Student: An arginine on a helix of this target sits between a tyrosine and several acidic side chains of an antibody Fv. The target is the death domain of mouse death-associated protein kinase 1.

Target sequence: KLSRLLDPPDPMGKDWCLLAMNLGLPDMVAKHNVNNRASRDFLPSPVHALLQEWTSYPESTVGILISKLRELGRRDAADFLLKAS

Starting Fv: VH: EVQLLESGGGLVQPGGSLRLSCAASGFTFSNFYMSWVRQAPGKGLEWVSEINPDGDITYYADSVKGRFTISRDNSKNTLYLQMNSLRAEDTAVYYCARDDDDSDYNDDIFAVWGQGTTVTVSS VL: QAVLTQPASLSASPGASASLTCTLRSGINVGLRIIYWYQQKPGSPPQYLLRYLSDSYKQQGSGVPSRFSGSKDASANAGILLISGLQSEDEADYYCMILHPYDDVFGGGTKLTVL

Folding the sequences together gives this model.
Amino acid sequence: KLSRLLDPPDPMGKDWCLLAMNLGLPDMVAKHNVNNRASRDFLPSPVHALLQEWTSYPESTVGILISKLRELGRRDAADFLLKAS
Amino acid sequence: EVQLLESGGGLVQPGGSLRLSCAASGFTFSNFYMSWVRQAPGKGLEWVSEINPDGDITYYADSVKGRFTISRDNSKNTLYLQMNSLRAEDTAVYYCARDDDDSDYNDDIFAVWGQGTTVTVSS
Amino acid sequence: QAVLTQPASLSASPGASASLTCTLRSGINVGLRIIYWYQQKPGSPPQYLLRYLSDSYKQQGSGVPSRFSGSKDASANAGILLISGLQSEDEADYYCMILHPYDDVFGGGTKLTVL
């Protein structure tokens, strides 16, 4: 499951925040930070929210997601998606 | 001590084949992506190929795709590069390089290099 | 057009600073990419120096002196390797690298001469 790989903060910033920026959705980072302050006990997966928003766009594909994850330096997540598809 | 040691280079005619080996020691080889990087005489570094820890996902530079095959044997801690249909422009020092660790946040891409093995493709 | 462009050579005096640039191709945003830097001395394999995404997300290679540092020039779309307090042993070839979708990409390299 992709959220287990990307929801945790990464020491080099190679996480869902950088992914959101590379997907052209930087506002999702700010939105999640506001929600974190308001709801601490049952925080939703930011990766799940990001992908729900991104898949609403007509040009979203698993191949583009894999490509962006590799550019990020997250070959672990990209390879997971490649094997799952 | 972490070490990578390449072997199998030599002189070969155009159209020939060579198999390079890279023996790894001092680290858990099966946790790492591995790459081959080459350097033609007097030229810069050129990435050639990458293989994931399990050995089932591979990538190649366009210049070698279809001619070179990267593989690994995790039981022997050894990385391989099978080079077929060799051309003069494949003449280079070939380095084995330790790539990313799939089990660690540490992103030390190409932090460990071998000394290289020389491949010369000449008539 | 090359993905990464580095000047072929650069000269600087001992004790001075050198600023080595790595310019990304139009269409690749330097602000969103981790830039990796390597040093290579004659007759030796390359050595990892550092990586830089931002001031909050950077790492020095093991044993690499603090006078080596990374930065970016957003207006030039370039990564920068700064070497301060230049020493004669800093004379070497320097390569930048980024992760590209299905391949790793090195710059052409800069030969740094310390005169």

How do they meet?

Tutor: That arginine is target R75. The heavy chain faces it and target R70, D79 and K83, while the light chain covers target E71 and the loop around M12. Numbering is sequential along each chain. All structures and binding outcomes here are computed predictions, not measurements. Each mutant is compared with the parent, the best design so far.

Student: What happens with heavy-chain N52K + light-chain L32W? The asparagine grazes target D79 and K83, and the leucine rests against target M21 and N22.

Tutor: The predicted effect is negative. No reliable pose emerges, so there are no new contacts to interpret. Either larger side chain might crowd the interface.

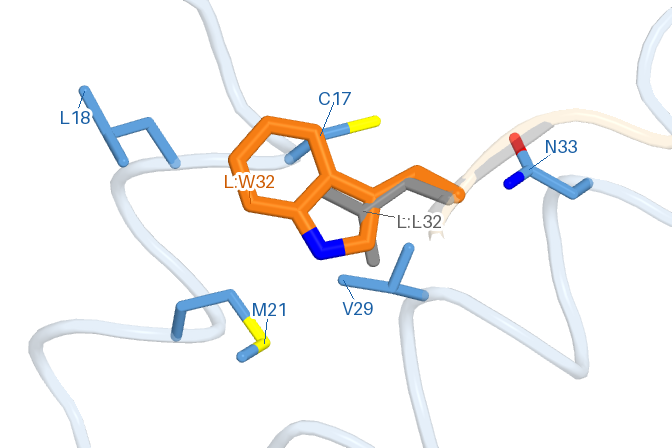
Light-chain L32W, with the old side chain in gray, the new one in orange, and target residues including L18 and M21 in blue. Here and below, any dashes link polar atoms that lie close in one sampled model; the text follows the consensus of the predictions, so the two can differ.

Student: And light-chain P101G? The proline lies against target S67 and E71, and its backbone hydrogen-bonds to target R70.

Tutor: It is predicted to be harmless, without a gain, so the parent stays. The pose shifts, and the glycine backbone bonds to target E71. Heavy-chain Y59 gains a hydrogen bond to target D79, and light-chain L32 gains one to target N22. These may offset the lost proline contacts.

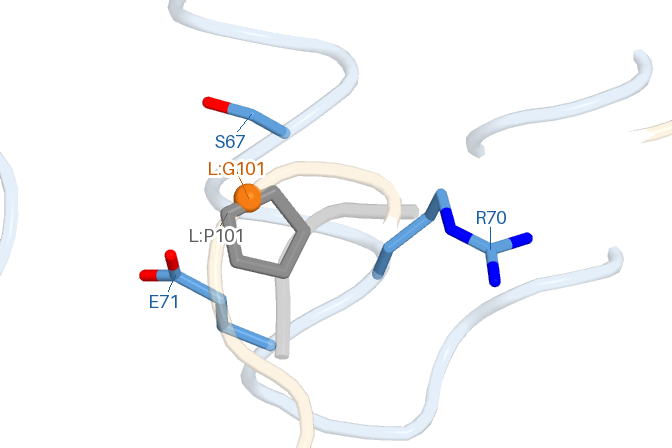
Light-chain P101G beside target S67, R70 and E71.

Student: Heavy-chain D100 forms a salt bridge with target R75, which light-chain D104 only brushes. What about heavy-chain D100Y + light-chain D104E?

Tutor: The modelled interaction probably gets weaker. The placement is too uncertain to show why, though added bulk around target R75 is a possibility.

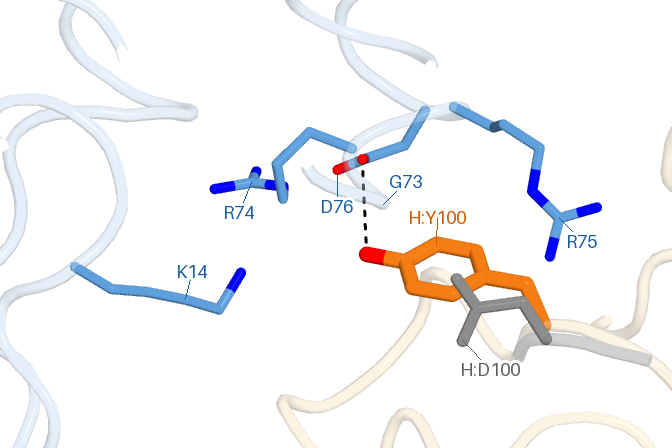
Heavy-chain D100Y with target K14, R74, R75 and D76.

Student: What does heavy-chain Y33W do? The tyrosine lies against target R75 and D79, hydrogen-bonding to D79 and the backbone of R75.

Tutor: This mutation is predicted to impair binding, and it leaves no dependable pose. Tryptophan is larger and lacks the hydroxyl, so I infer that this spot needs tyrosine's size, its hydrogen bonding, or both.

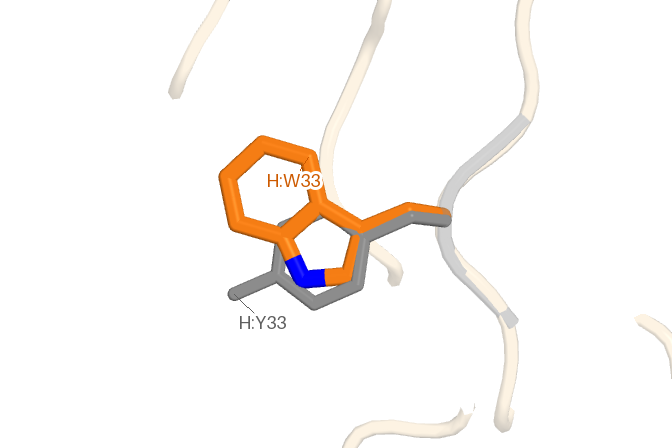
Heavy-chain Y33W, with no target residue near enough to draw.

Student: How does heavy-chain I57Q + light-chain R51M fare? The isoleucine contacts target D79, L82 and K83, and the framework arginine touches target M12.

Tutor: The pair is predicted to be harmful, with no clear binding arrangement. Polar glutamine may suit target L82 and the carbon chain of K83 poorly, but the light-chain mutation could also be responsible.

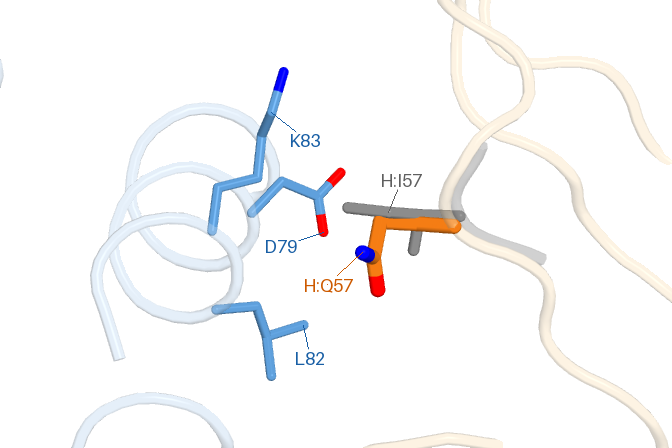
Heavy-chain I57Q near target D79, L82 and K83.

Student: Take heavy-chain E50D + I57N. That changes the same isoleucine, plus the glutamate that forms salt bridges with target R70 and R75.

Tutor: The modelled interaction gets weaker, and its geometry is unresolved. Aspartate keeps the charge but is one carbon shorter, so it may not reach both arginines. Asparagine also puts a polar group where isoleucine offers a hydrophobic surface.

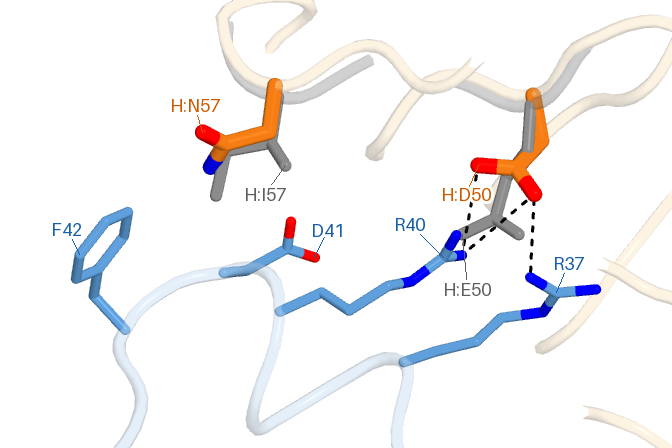
Heavy-chain E50D + I57N, with the parent overlaid on the mutant's pose, near target R37, R40, D41 and F42.

Student: What about heavy-chain E50S + D104P? Unlike the bridging glutamate, this CDR-H3 aspartate has no consistent target contact.

Tutor: Here the predicted effect is negative too, with no trustworthy pose. Serine cannot form the salt bridges, and proline may distort the loop. Either could account for it.

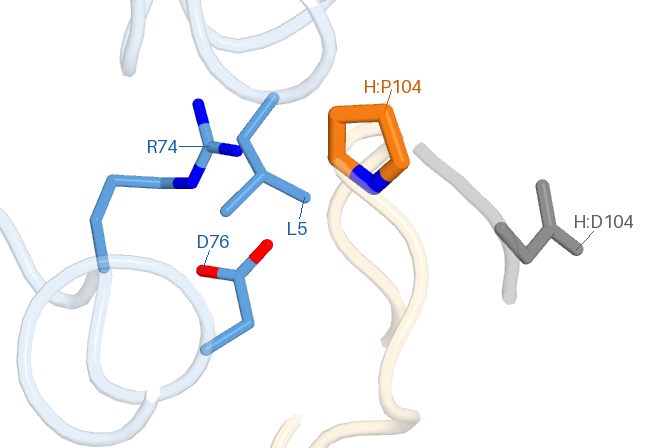
Heavy-chain D104P, with the parent overlaid on the mutant's pose, near target L5, R74 and D76.

Student: And heavy-chain E50S + Y105S, where the tyrosine leans on target P11?

Tutor: That combination is predicted to impair binding, and its contacts cannot be read reliably. It removes both a charge partner for the target arginines and a ring against the target loop, so either loss may matter.

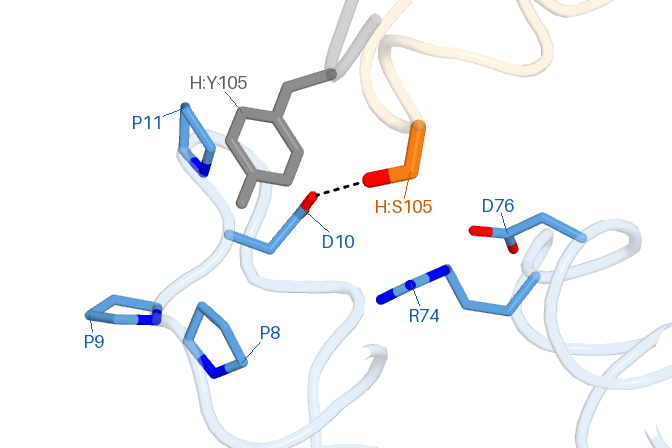
Heavy-chain Y105S with target P9, D10, P11 and R74.

Student: Light-chain R51 touches target M12, and light-chain Y102 lies along target R70. What follows from R51F + Y102D?

Tutor: The predicted effect is probably negative, and the pose is uncertain. An acid near an arginine sounds attractive, but a short aspartate may not replace the ring's broad contact. The phenylalanine's share is unknown.

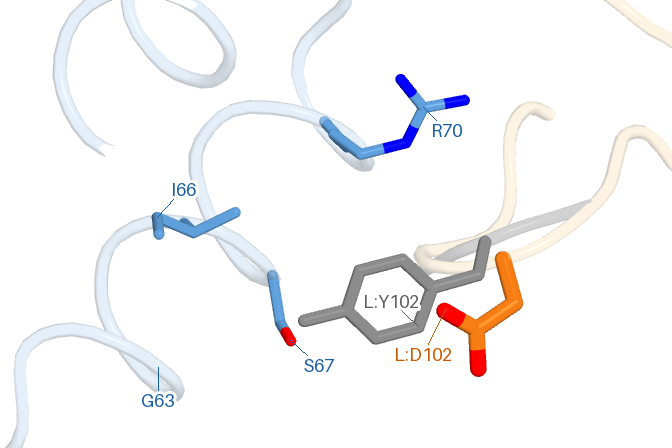
Light-chain Y102D beside target G63, I66, S67 and R70.

Student: What about light-chain Y57K? This CDR-L2 tyrosine covers target P11, M12 and G13.

Tutor: It is predicted to improve binding, and this mutant becomes the parent. Lysine still lies against target M12 and G13 and adds a hydrogen bond to the backbone of target D10. Light-chain L53 also meets target M12. Lysine's carbon chain likely preserves the packing while its amine reaches an exposed loop carbonyl.

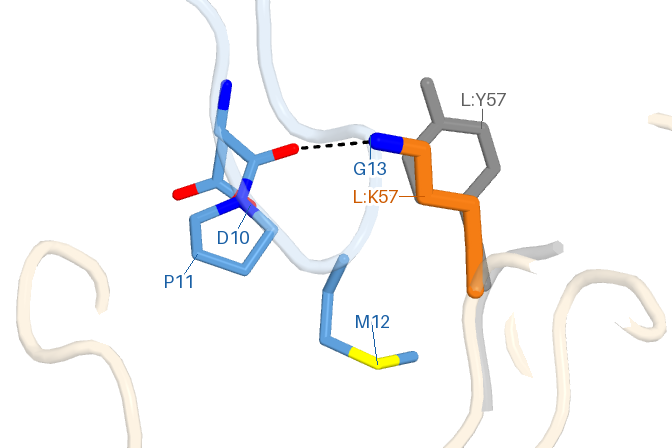
Light-chain Y57K along target D10, P11, M12 and G13.

Student: Light-chain H100 makes only glancing contact with target E71. How does H100Y compare?

Tutor: Predicted binding is about the same, so the parent stays. Tyrosine hardly reaches target E71 either. Heavy-chain D102 gains a salt bridge to target K14, but heavy-chain D101 approaches the like-charged target D76, and light-chain L53 leaves target M12. These changes may cancel.

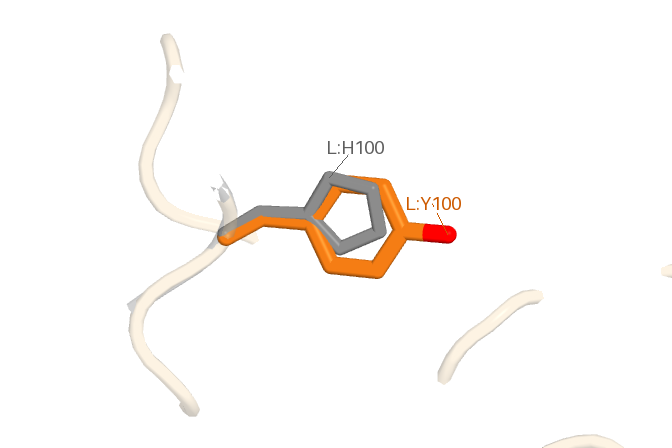
Light-chain H100Y, with no target residue within drawing distance.

Student: Suppose we combine heavy-chain D104G + light-chain P101G. The aspartate has no steady partner, and the proline still contacts target S67, R70 and E71.

Tutor: The modelled interaction gets stronger, and both mutations are carried forward. Heavy-chain G104 just grazes target D10, while light-chain G101 bonds to target E71 through its backbone, plausibly using the amide hydrogen that proline lacks. Light-chain L99 meets target R70 and light-chain L32 bonds to target N22, although light-chain R33 nears the like-charged target K68. Since P101G alone is neutral in the starting design, the gain may depend on a more flexible CDR-H3 or on the combination.

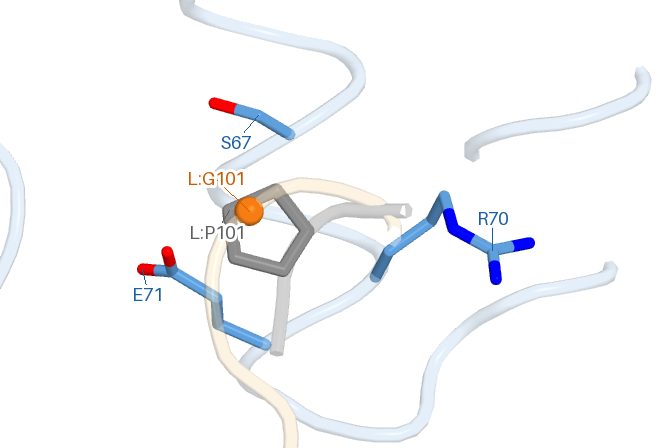
Light-chain P101G facing target S67, R70 and E71.

Student: And heavy-chain D100P + light-chain H100Y? In this parent the aspartate only skims target R75, as the histidine does target E71.

Tutor: The predicted effect is slightly positive, making this the new parent. The proline and neighbouring heavy-chain D99 settle against target R75, while the tyrosine stays marginal. Light-chain L53 and Y102 lose contact with target M12 and I66, respectively. Closer packing around the arginine may explain the small gain, but the proline is never tested alone.

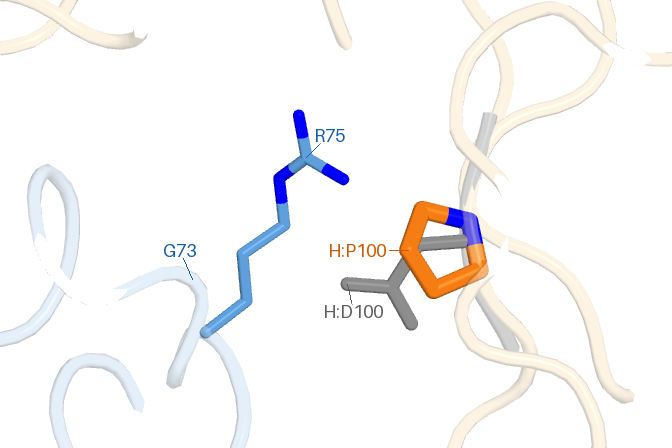
Heavy-chain D100P beside target G73 and R75.

Student: What does light-chain L32Y do? The leucine touches target M21 and N22, with a backbone hydrogen bond to N22.

Tutor: The modelled interaction holds about steady, and the mutation is not kept. Tyrosine retains that bond and the contact with target M21, while heavy-chain D99 loses its packing against target R75. The ring seems to fit without adding much.

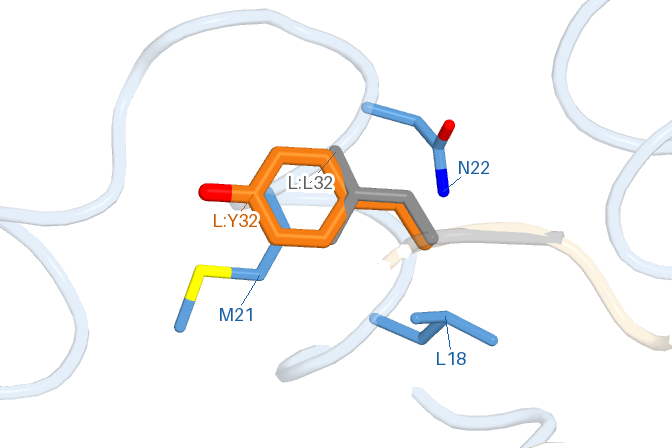
Light-chain L32Y near target L18, M21 and N22.

Student: How about light-chain G101Y, where the glycine backbone bonds to target E71?

Tutor: It is predicted to be harmless but no help, so glycine stays. The backbone bond survives, suggesting that this contact does not require a tiny residue.

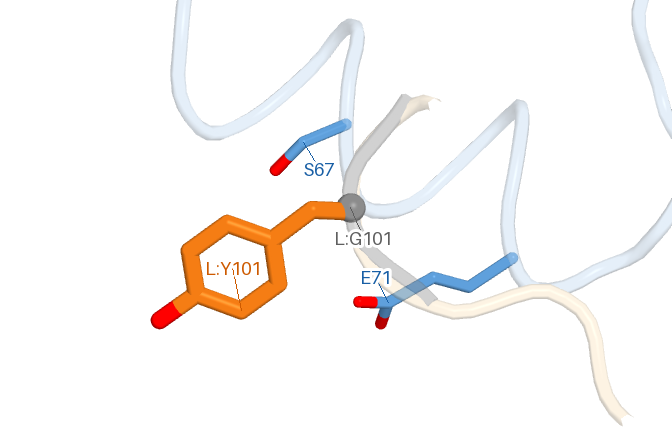
Light-chain G101Y with target S67 and E71.

Student: And heavy-chain E50S + light-chain G101K, changing that same glycine and the glutamate between target R70 and R75?

Tutor: Together they are predicted to be harmful, and the parent stands. Lysine keeps the backbone bond to target E71, but serine scarcely reaches target R70 and the glutamate's salt bridges vanish. Light-chain Y102 also loses its packing on target R70. Losing the glutamate is the likelier cause: every mutant replacing it fares worse, although each carries another mutation.

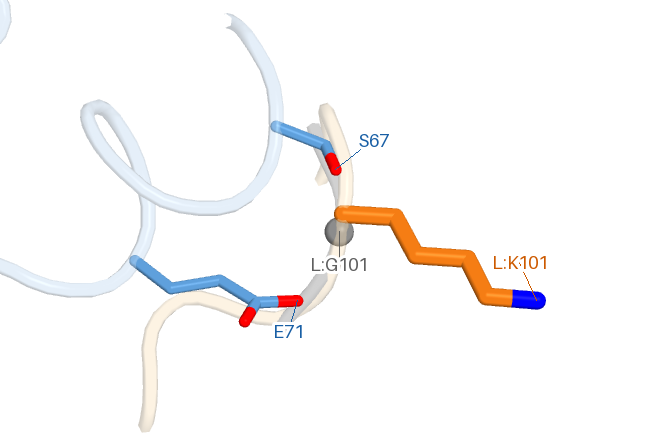
Light-chain G101K with target S67 and E71.

Student: Which design ranks highest overall?

Tutor: The one carrying heavy-chain D100P + D104G and light-chain Y57K + H100Y + P101G. Its predicted binding is far better than the starting design's, with moderate confidence in the interface.

Its sequence is: VH: EVQLLESGGGLVQPGGSLRLSCAASGFTFSNFYMSWVRQAPGKGLEWVSEINPDGDITYYADSVKGRFTISRDNSKNTLYLQMNSLRAEDTAVYYCARDPDDSGYNDDIFAVWGQGTTVTVSS VL: QAVLTQPASLSASPGASASLTCTLRSGINVGLRIIYWYQQKPGSPPQYLLRYLSDSKKQQGSGVPSRFSGSKDASANAGILLISGLQSEDEADYYCMILYGYDDVFGGGTKLTVL

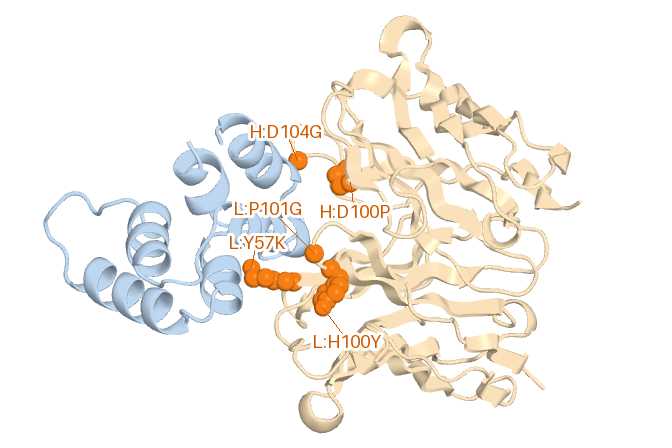
The whole complex, with the target in pale blue, the Fv in pale orange and side chains that differ from the start as orange spheres.

Student: So what does this target want from a binder?

Tutor: The predictions favor acids facing its basic residues: heavy-chain E50 between target R70 and R75, heavy-chain D99 and light-chain D104 at target R75, heavy-chain D54 and D56 at target K83, and heavy-chain D107 at target K14. Most of these are supported by modelled contacts alone.

Around those charges, they favor a hydrogen-bonding tyrosine at heavy-chain 33 and, less certainly, a hydrophobic side chain at heavy-chain 57, proline at heavy-chain 100, glycine at heavy-chain 104 and an aromatic ring at light-chain 102. Lysine at light-chain 57 suits the target loop around M12. At light-chain 101, glycine and tyrosine serve about equally, each offering a backbone bond to target E71.

Avoid tryptophan at heavy-chain 33. On the evidence of paired mutations, also avoid shortening or neutralizing heavy-chain E50 and making heavy-chain I57 polar, and be cautious about replacing light-chain R51.